Scientist: What surface of the target does this minibinder cover?

Colleague: It covers a patch of the probable chemoreceptor glutamine deamidase CheD from a Candidatus Fermentithermobacillaceae bacterium. The patch is mostly loops, mixing aromatic and aliphatic side chains with small polar ones, along with helical residues that include a lysine and an arginine. All the structures and outcomes are computed rather than measured, so the binding effects may be mistaken.

Scientist: The target sequence is: MGVADMKTAHDPRVSIVTHSLGSCVAVAVCDPVFSVGGILHFQLPSSEQNEEKAARNPFMFADTGIPLLMARVCSEGGCKERLRVKLVGGANIMDKQGFFNIGKRNYTEARKILWRLGYSITAEDVGGESWRTIELRVGSGRLMVKNNVREYTI

The starting binder, 71 residues long, is: QRSWAEVFGSREEAVAQIRRVIDELKDLRPELRSEGYSYLELVESGELTAEKAKALYDFFLEQLRKARAAQ

Backbone model:
Amino acid sequence: MGVADMKTAHDPRVSIVTHSLGSCVAVAVCDPVFSVGGILHFQLPSSEQNEEKAARNPFMFADTGIPLLMARVCSEGGCKERLRVKLVGGANIMDKQGFFNIGKRNYTEARKILWRLGYSITAEDVGGESWRTIELRVGSGRLMVKNNVREYTI
Amino acid sequence: QRSWAEVFGSREEAVAQIRRVIDELKDLRPELRSEGYSYLELVESGELTAEKAKALYDFFLEQLRKARAAQ
Repeated sequence: MGVADMKTAHDPRVSIVTHSLGSCVAVAVCDPVFSVGGILHFQLPSSEQNEEKAARNPFMFADTGIPLLMARVCSEGGCKERLRVKLVGGANIMDKQGFFNIGKRNYTEARKILWRLGYSITAEDVGGESWRTIELRVGSGRLMVKNNVREYTI
Repeated sequence: QRSWAEVFGSREEAVAQIRRVIDELKDLRPELRSEGYSYLELVESGELTAEKAKALYDFFLEQLRKARAAQ
């Protein structure tokens, strides 16, 4: 799956993969009992100044995309109380002087939205200066993270 | 500091110039595509000052120059 996109699956044998997590954040969610999960890969924290673009693609923004991801996983059978939510990304790739701070704004906003919706974050790999790729195994909720140095599971 | 008129002529012209550089850069450095368009969105929304947009433009121009030299 790509940037500004959301995918879900209800199949324990399926993996969902997204690449190129720089300042973008991925929200990975899984109900490991029911084997339903999804990934949202969003670019920007708020749709407030981009309402027309949010209407065309709500997955571009945390505030419009995260509620849709959580609702979609629940509509496919996920139990809210069983959902494991993980955040990955929000790195500082290009903003050495801290002028824009997109990465931090992204994961900070994602935390606020998830808290407001009543979800706990069970793992995070956010910030830093490294690109990341992730693979979510829908059956288990295991999230493999690969950066330019290491590959590990959270 | 400097206005949009002084730096780019207009904010719309800044968007056009920055988009052109990002579009050329993504052909040489495709991994930077999403980062470039995320920053461009901030210029389009009016969230950045003209000075910050100039810094962004200069940064992407330098990346493009380096990518061309490496060919």

What happens with S to E at position 34 and S to F at position 38, both in the binder's helix 3?

Colleague: That design ranks lower than the start. Originally, S34 rests against the target's V3, and S38 hydrogen-bonds to the target's Q43. With both enlarged, the model cannot place the binder reliably. Crowding is plausible, but neither substitution is tested alone.

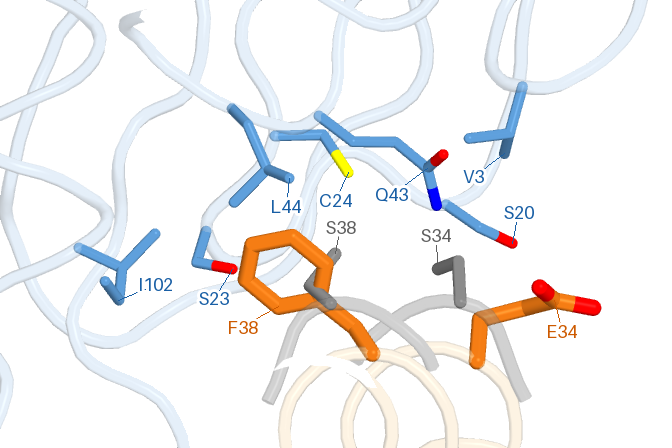
S to E at position 34 and S to F at position 38 near target V3 and Q43, with old side chains gray, new ones orange and target residues blue. Only one of the repeated predictions is pictured each time, with dashes for its possible hydrogen bonds; only those that persist from model to model count as bonds in the text.

Scientist: How about L to Y at position 32 with E to Q at position 35, in the same helix?

Colleague: It is a far poorer predicted binder. In the start, L32 and E35 both lie against the target's W131, and E35 hydrogen-bonds to the side chain and backbone of the target's S23. Glutamine keeps the shape but loses the charge, which may weaken those bonds. No dependable arrangement emerges, so tyrosine's part is unknown.

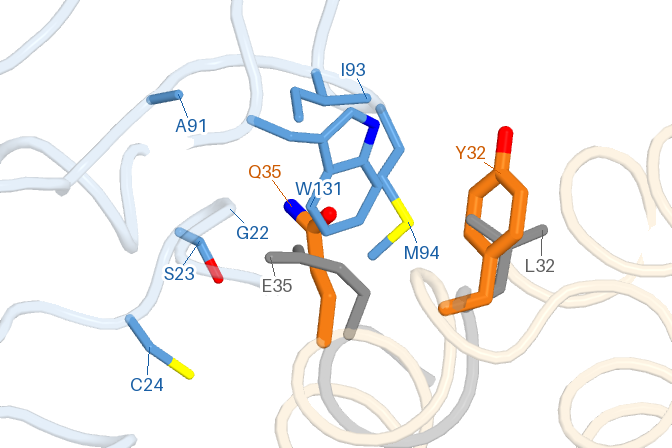
L to Y at position 32 and E to Q at position 35, with target S23 and W131.

Scientist: And E to M at position 35 with L to F at position 42?

Colleague: This pair is far less likely to bind, by the model, and its placement is uncertain. Methionine cannot reproduce the carboxylate's bonds to the target's S23. Phenylalanine also adds bulk where the binder's L42 fits against the target's L44 and I102. Either could contribute.

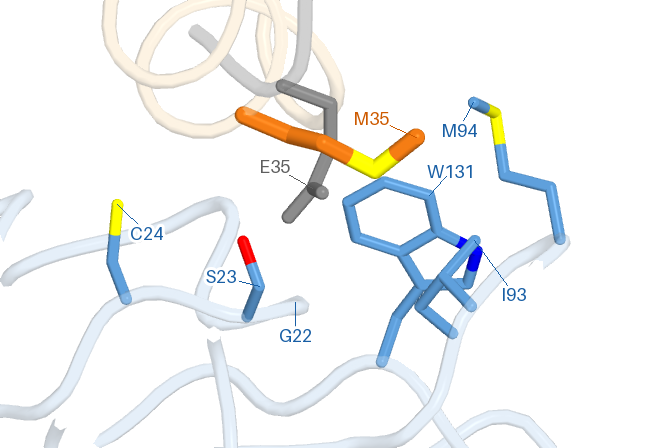
E to M at position 35, with target G22, S23 and W131.

Scientist: Suppose E to M at position 35 comes with F to V at position 59, in helix 4.

Colleague: The design ranks lower, again without a trustworthy complex. It gives up the carboxylate and shrinks the side chain that meets the target's M94. Methionine at 35 is common to this design and the previous one, which casts suspicion on it without isolating it.

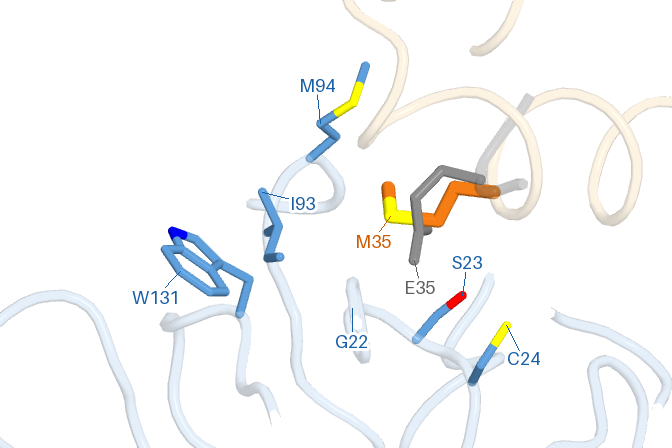
E to M at position 35, beside target S23, C24 and W131.

Scientist: What about L to E at position 42 and E to D at position 47, in the loop after helix 3?

Colleague: It ranks about level with the start. The binder's E47 had a salt bridge to the target's R105, and the shorter aspartate makes no lasting contact. However, E42 takes over that bridge while keeping contact with the target's L44 and I102 and reaching F100. Moving the charge partner may roughly balance the loss.

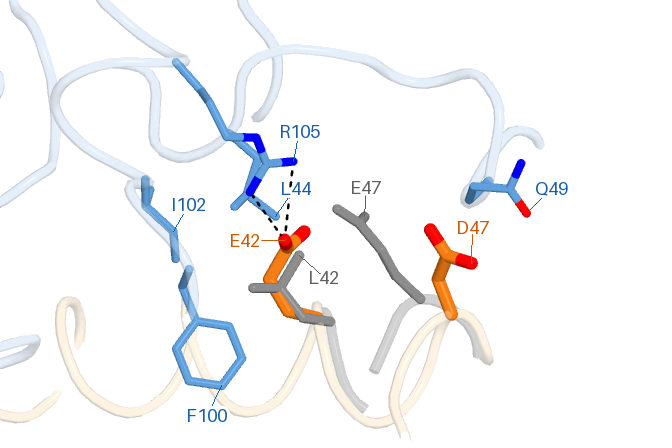
L to E at position 42 and E to D at position 47, with target L44, I102 and R105.

Scientist: What comes of S to Y at position 45 and Q to F at position 63?

Colleague: It is about as likely to bind, by the model. In helix 3, S45 only grazed the target's Q49 and N50, whereas tyrosine lies against N50. In helix 4, F63 reaches the target's M94, where glutamine had no stable contact. Meanwhile the binder's E41 loses touch with the target's M60. The added contacts bring no net benefit.

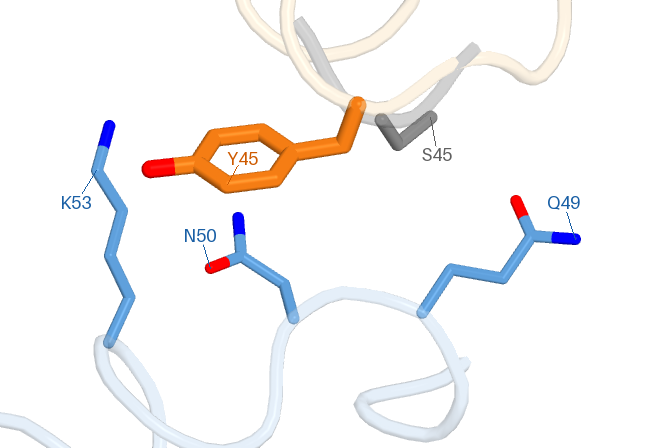
S to Y at position 45, with target Q49, N50 and K53.

Scientist: What does E to D at position 35 do alone?

Colleague: The ranking is essentially unchanged. Aspartate keeps the hydrogen bonds to the target's S23 and touches G22 in place of W131. In this setting, a shorter carboxylate appears sufficient.

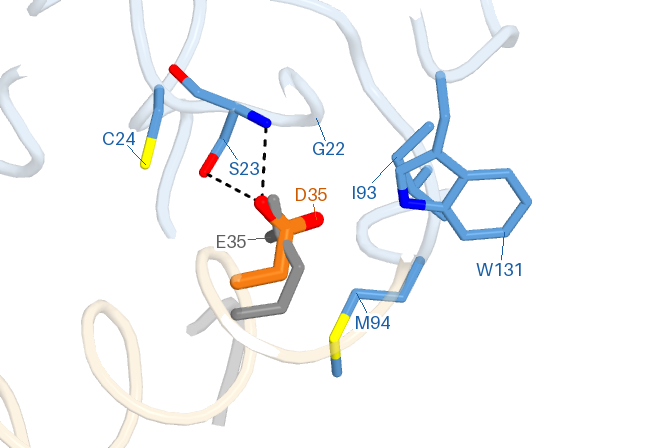
E to D at position 35, with target G22, S23 and W131.

Scientist: How does the binder fare with L to W at position 32 and A to R at position 55?

Colleague: It is a better predicted binder and becomes the current lead. Leucine touched only the target's W131, while the broad tryptophan ring also covers I93 and M94. In helix 4, arginine reaches along the target's F99, which alanine scarcely met. Both plausibly bury more nonpolar surface, and their shares cannot be separated.

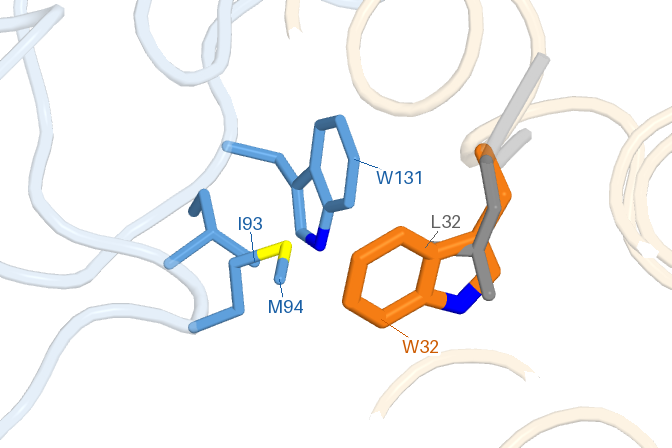
L to W at position 32, with target I93, M94 and W131.

Scientist: Building on that, what about L to F at loop position 48?

Colleague: It ranks higher, so F48 joins W32 and R55 in the current lead. Both side chains touch the target's F100, but an aromatic ring may fit that partner better. Elsewhere, the binder's Y39 gains a hydrogen bond to the backbone of the target's I102 and the binder's K52 reaches the target's F99, while E35 slips off W131.

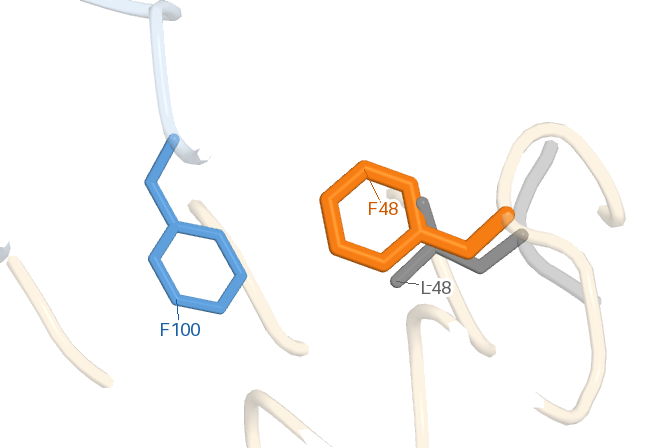
L to F at position 48, with target F100.

Scientist: Now take E to D at position 35 with Y to Q at position 37.

Colleague: That ranks far below the current lead. D35 still bonds to the target's S23, touching W131 in place of I93. Y37 had no persistent target contact, and glutamine just brushes the target's Q43. The binder's Y39 loses its bond to I102, but the contacts hardly explain so large a drop. Tyrosine at 37 may support the binder's fold, or aspartate may suit this lead less than the start.

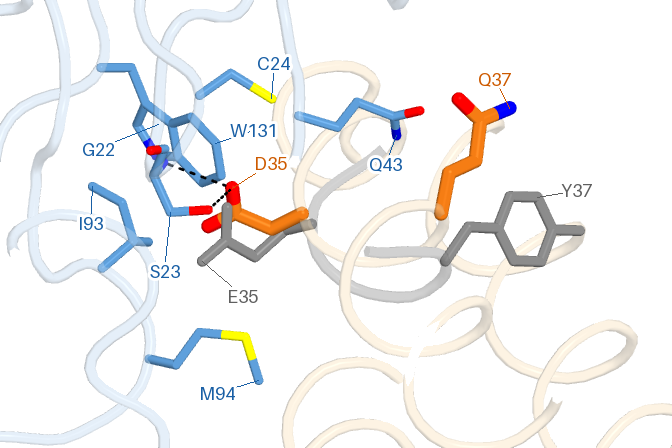
E to D at position 35 and Y to Q at position 37, with target S23, Q43 and W131.

Scientist: And E to A at position 31 with L to Y at position 42, both in helix 3?

Colleague: By the model, it is much less likely to bind. Alanine touches the target's W131, as glutamate did. Tyrosine keeps leucine's contacts with the target's L44 and I102 and adds R105. Yet the binder's Y39 loses its bond to I102, and its E41 leaves the target's N50. A ring at 42 may displace the helix, though alanine could also contribute.

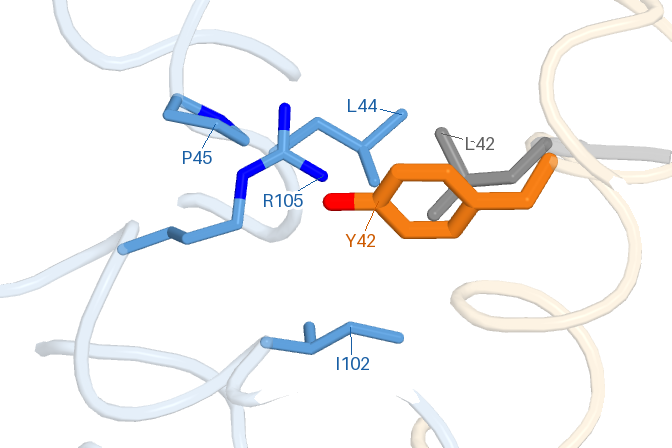
L to Y at position 42, with target L44, I102 and R105.

Scientist: What if we make W to L at position 32 and S to T at position 38?

Colleague: The result is a poorer predicted binder. Leucine retains the target's M94 but gives up I93 and W131. Threonine keeps the hydrogen bond to the target's Q43 and adds packing against Q43 and L44. Other contacts fall away, including the binder's S34 with V3 and Y39 with the I102 backbone. Reduced coverage at 32 is a reasonable suspect, though threonine may also shift the fit.

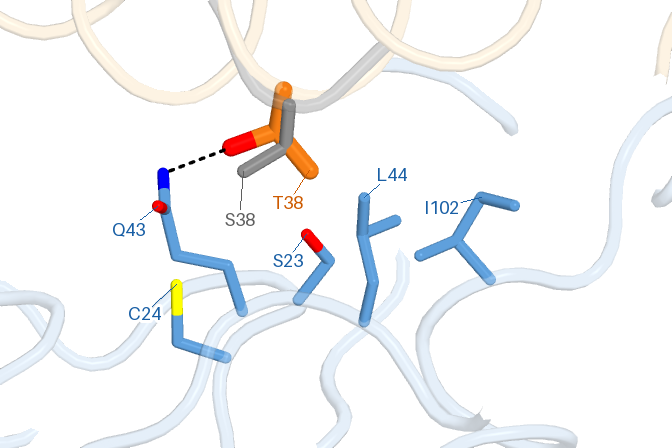
S to T at position 38, with target Q43 and L44.

Scientist: How about E to N at position 31 and F to N at position 59?

Colleague: This design is more likely to bind, by the model, and both substitutions enter the current lead. N31 stays against the target's W131 and adds a hydrogen bond to S20. N59 only skims the target's M94, where phenylalanine made firm contact. The binder's R55 gains the target's F100 and E35 regains W131, while Y39 loses its bond to I102, so that bond seems dispensable. The S20 bond may help, but it is not isolated.

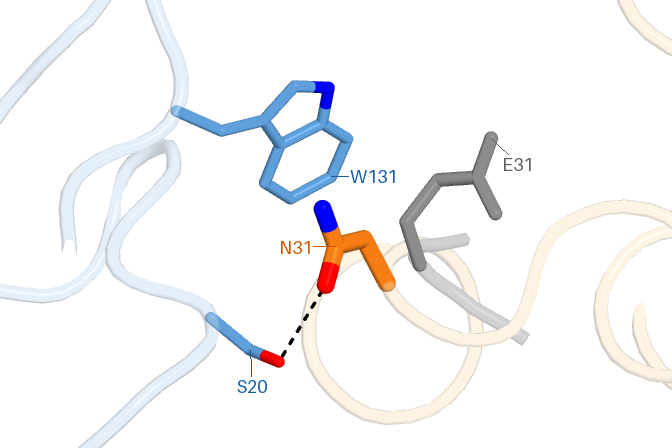
E to N at position 31, with target S20 and W131.

Scientist: What about K to E at position 52, in helix 4?

Colleague: It ranks lower. Lysine lightly touches the target's F99 and F100, and glutamate only F100. The binder's R55 also loses F100, although N59 moves against M94. Reversing the charge may draw R55 away from the target, but these faint contacts leave the cause uncertain.

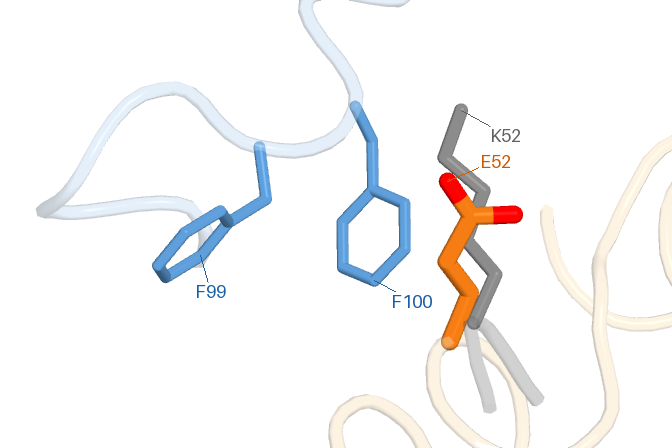
K to E at position 52, with target F99 and F100.

Scientist: And S to E at position 38 with R to E at position 55?

Colleague: That is a much poorer predicted binder, with no reliable placement. In the current lead, S38 bonds to the target's Q43 and R55 lies across F99 and F100. Glutamate may be too large for the first site and too polar for the second.

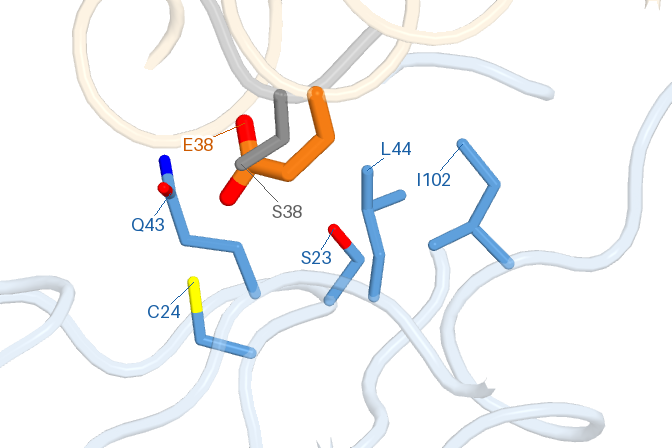
S to E at position 38, with target S23, Q43 and L44.

Scientist: What follows from W to L at position 32 with Y to F at position 39?

Colleague: It ranks far lower. Leucine keeps the target's M94 and W131 but loses I93. Phenylalanine at 39, in helix 3, keeps F100 and I102 but loses M94. The binder's N31 also packs less against S20 and R55 leaves F100, though N59 gains a bond to the M94 backbone. Both designs restoring L32 lose I93 and fall behind, which points toward tryptophan, although each carries another substitution.

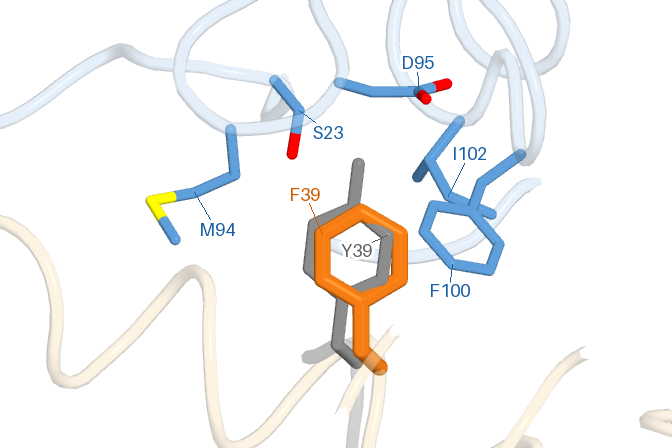
Y to F at position 39, with target M94, F100 and I102.

Scientist: How does E to R at position 41 with Q to N at position 63 fare?

Colleague: It is less likely to bind, by the model. Arginine in helix 3 still lies against the target's L44, K53 and M60, but replaces a salt bridge to K53 with a nearby like charge. Position 63 merely skims the target's M94 either way, so repulsion is the likelier explanation.

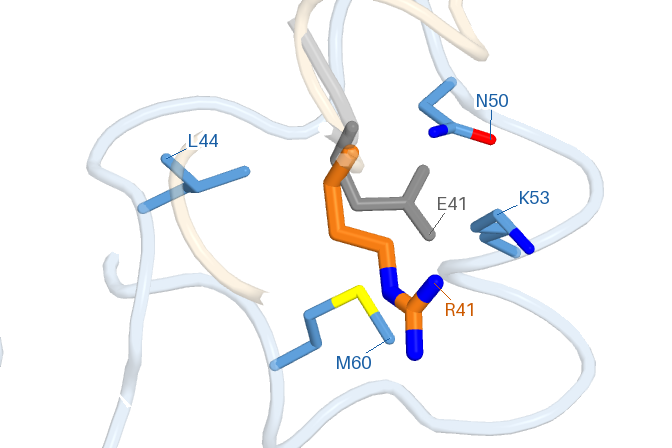
E to R at position 41, with target L44, K53 and M60.

Scientist: And E to V at position 41 with R to I at position 55?

Colleague: It ranks higher and becomes the current lead. Valine keeps contact with the target's L44 and K53, giving up M60 and the salt bridge. Isoleucine covers the target's F99 and F100 as arginine did, and the binder's E47 gains contact with the target's Q49. Nonpolar side chains may be easier to bury at these sites. The bridge from 41 appears optional, perhaps because the binder's E44 also pairs with K53.

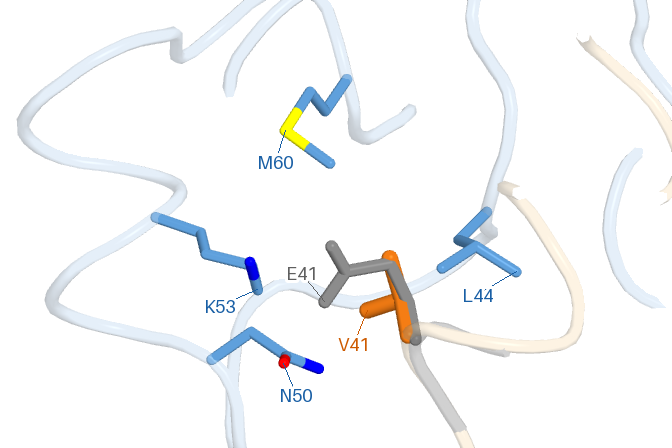
E to V at position 41, with target L44, K53 and M60.

Scientist: Which design is best overall?

Colleague: That last one, a far better predicted binder than the start, with a confidently modelled interface. It carries N31, W32, V41, F48, I55 and N59: QRSWAEVFGSREEAVAQIRRVIDELKDLRPNWRSEGYSYLVLVESGEFTAEKAKILYDNFLEQLRKARAAQ

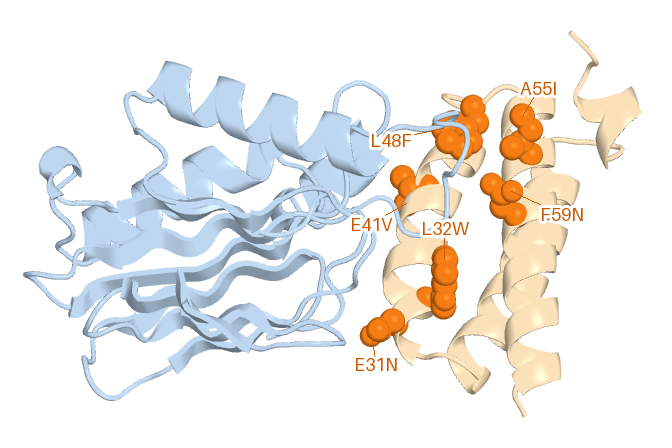
The final complex, with the target pale blue, the binder pale orange and side chains that differ from the start as orange spheres.

Scientist: So what does this target want from a binder?

Colleague: The predictions favor broad nonpolar coverage of its loops. The binder's W32 spans the target's I93, M94 and W131. Its Y39, F48, I55 and L56 gather around F100, with I55 also covering F99 and F60 meeting M94. V41 and L42 lie against the target's L44.

For polar contacts, they favor a carboxylate at binder position 35 for the target's S23, asparagine at 31 and serine at 34 for S20, and serine at 38 for Q43. The binder's acidic E44 and E47 pair with the target's K53 and R105.

They disfavor designs that lose the carboxylate at 35, enlarge 38, put a ring at 42, bring positive charge to 41, or put glutamate at 52 or 55. Designs replacing W32, Y37 or Y39 also fall behind. Most of these preferences come from paired substitutions, so only the predicted gain from F48 and the loss from E52 stand on their own.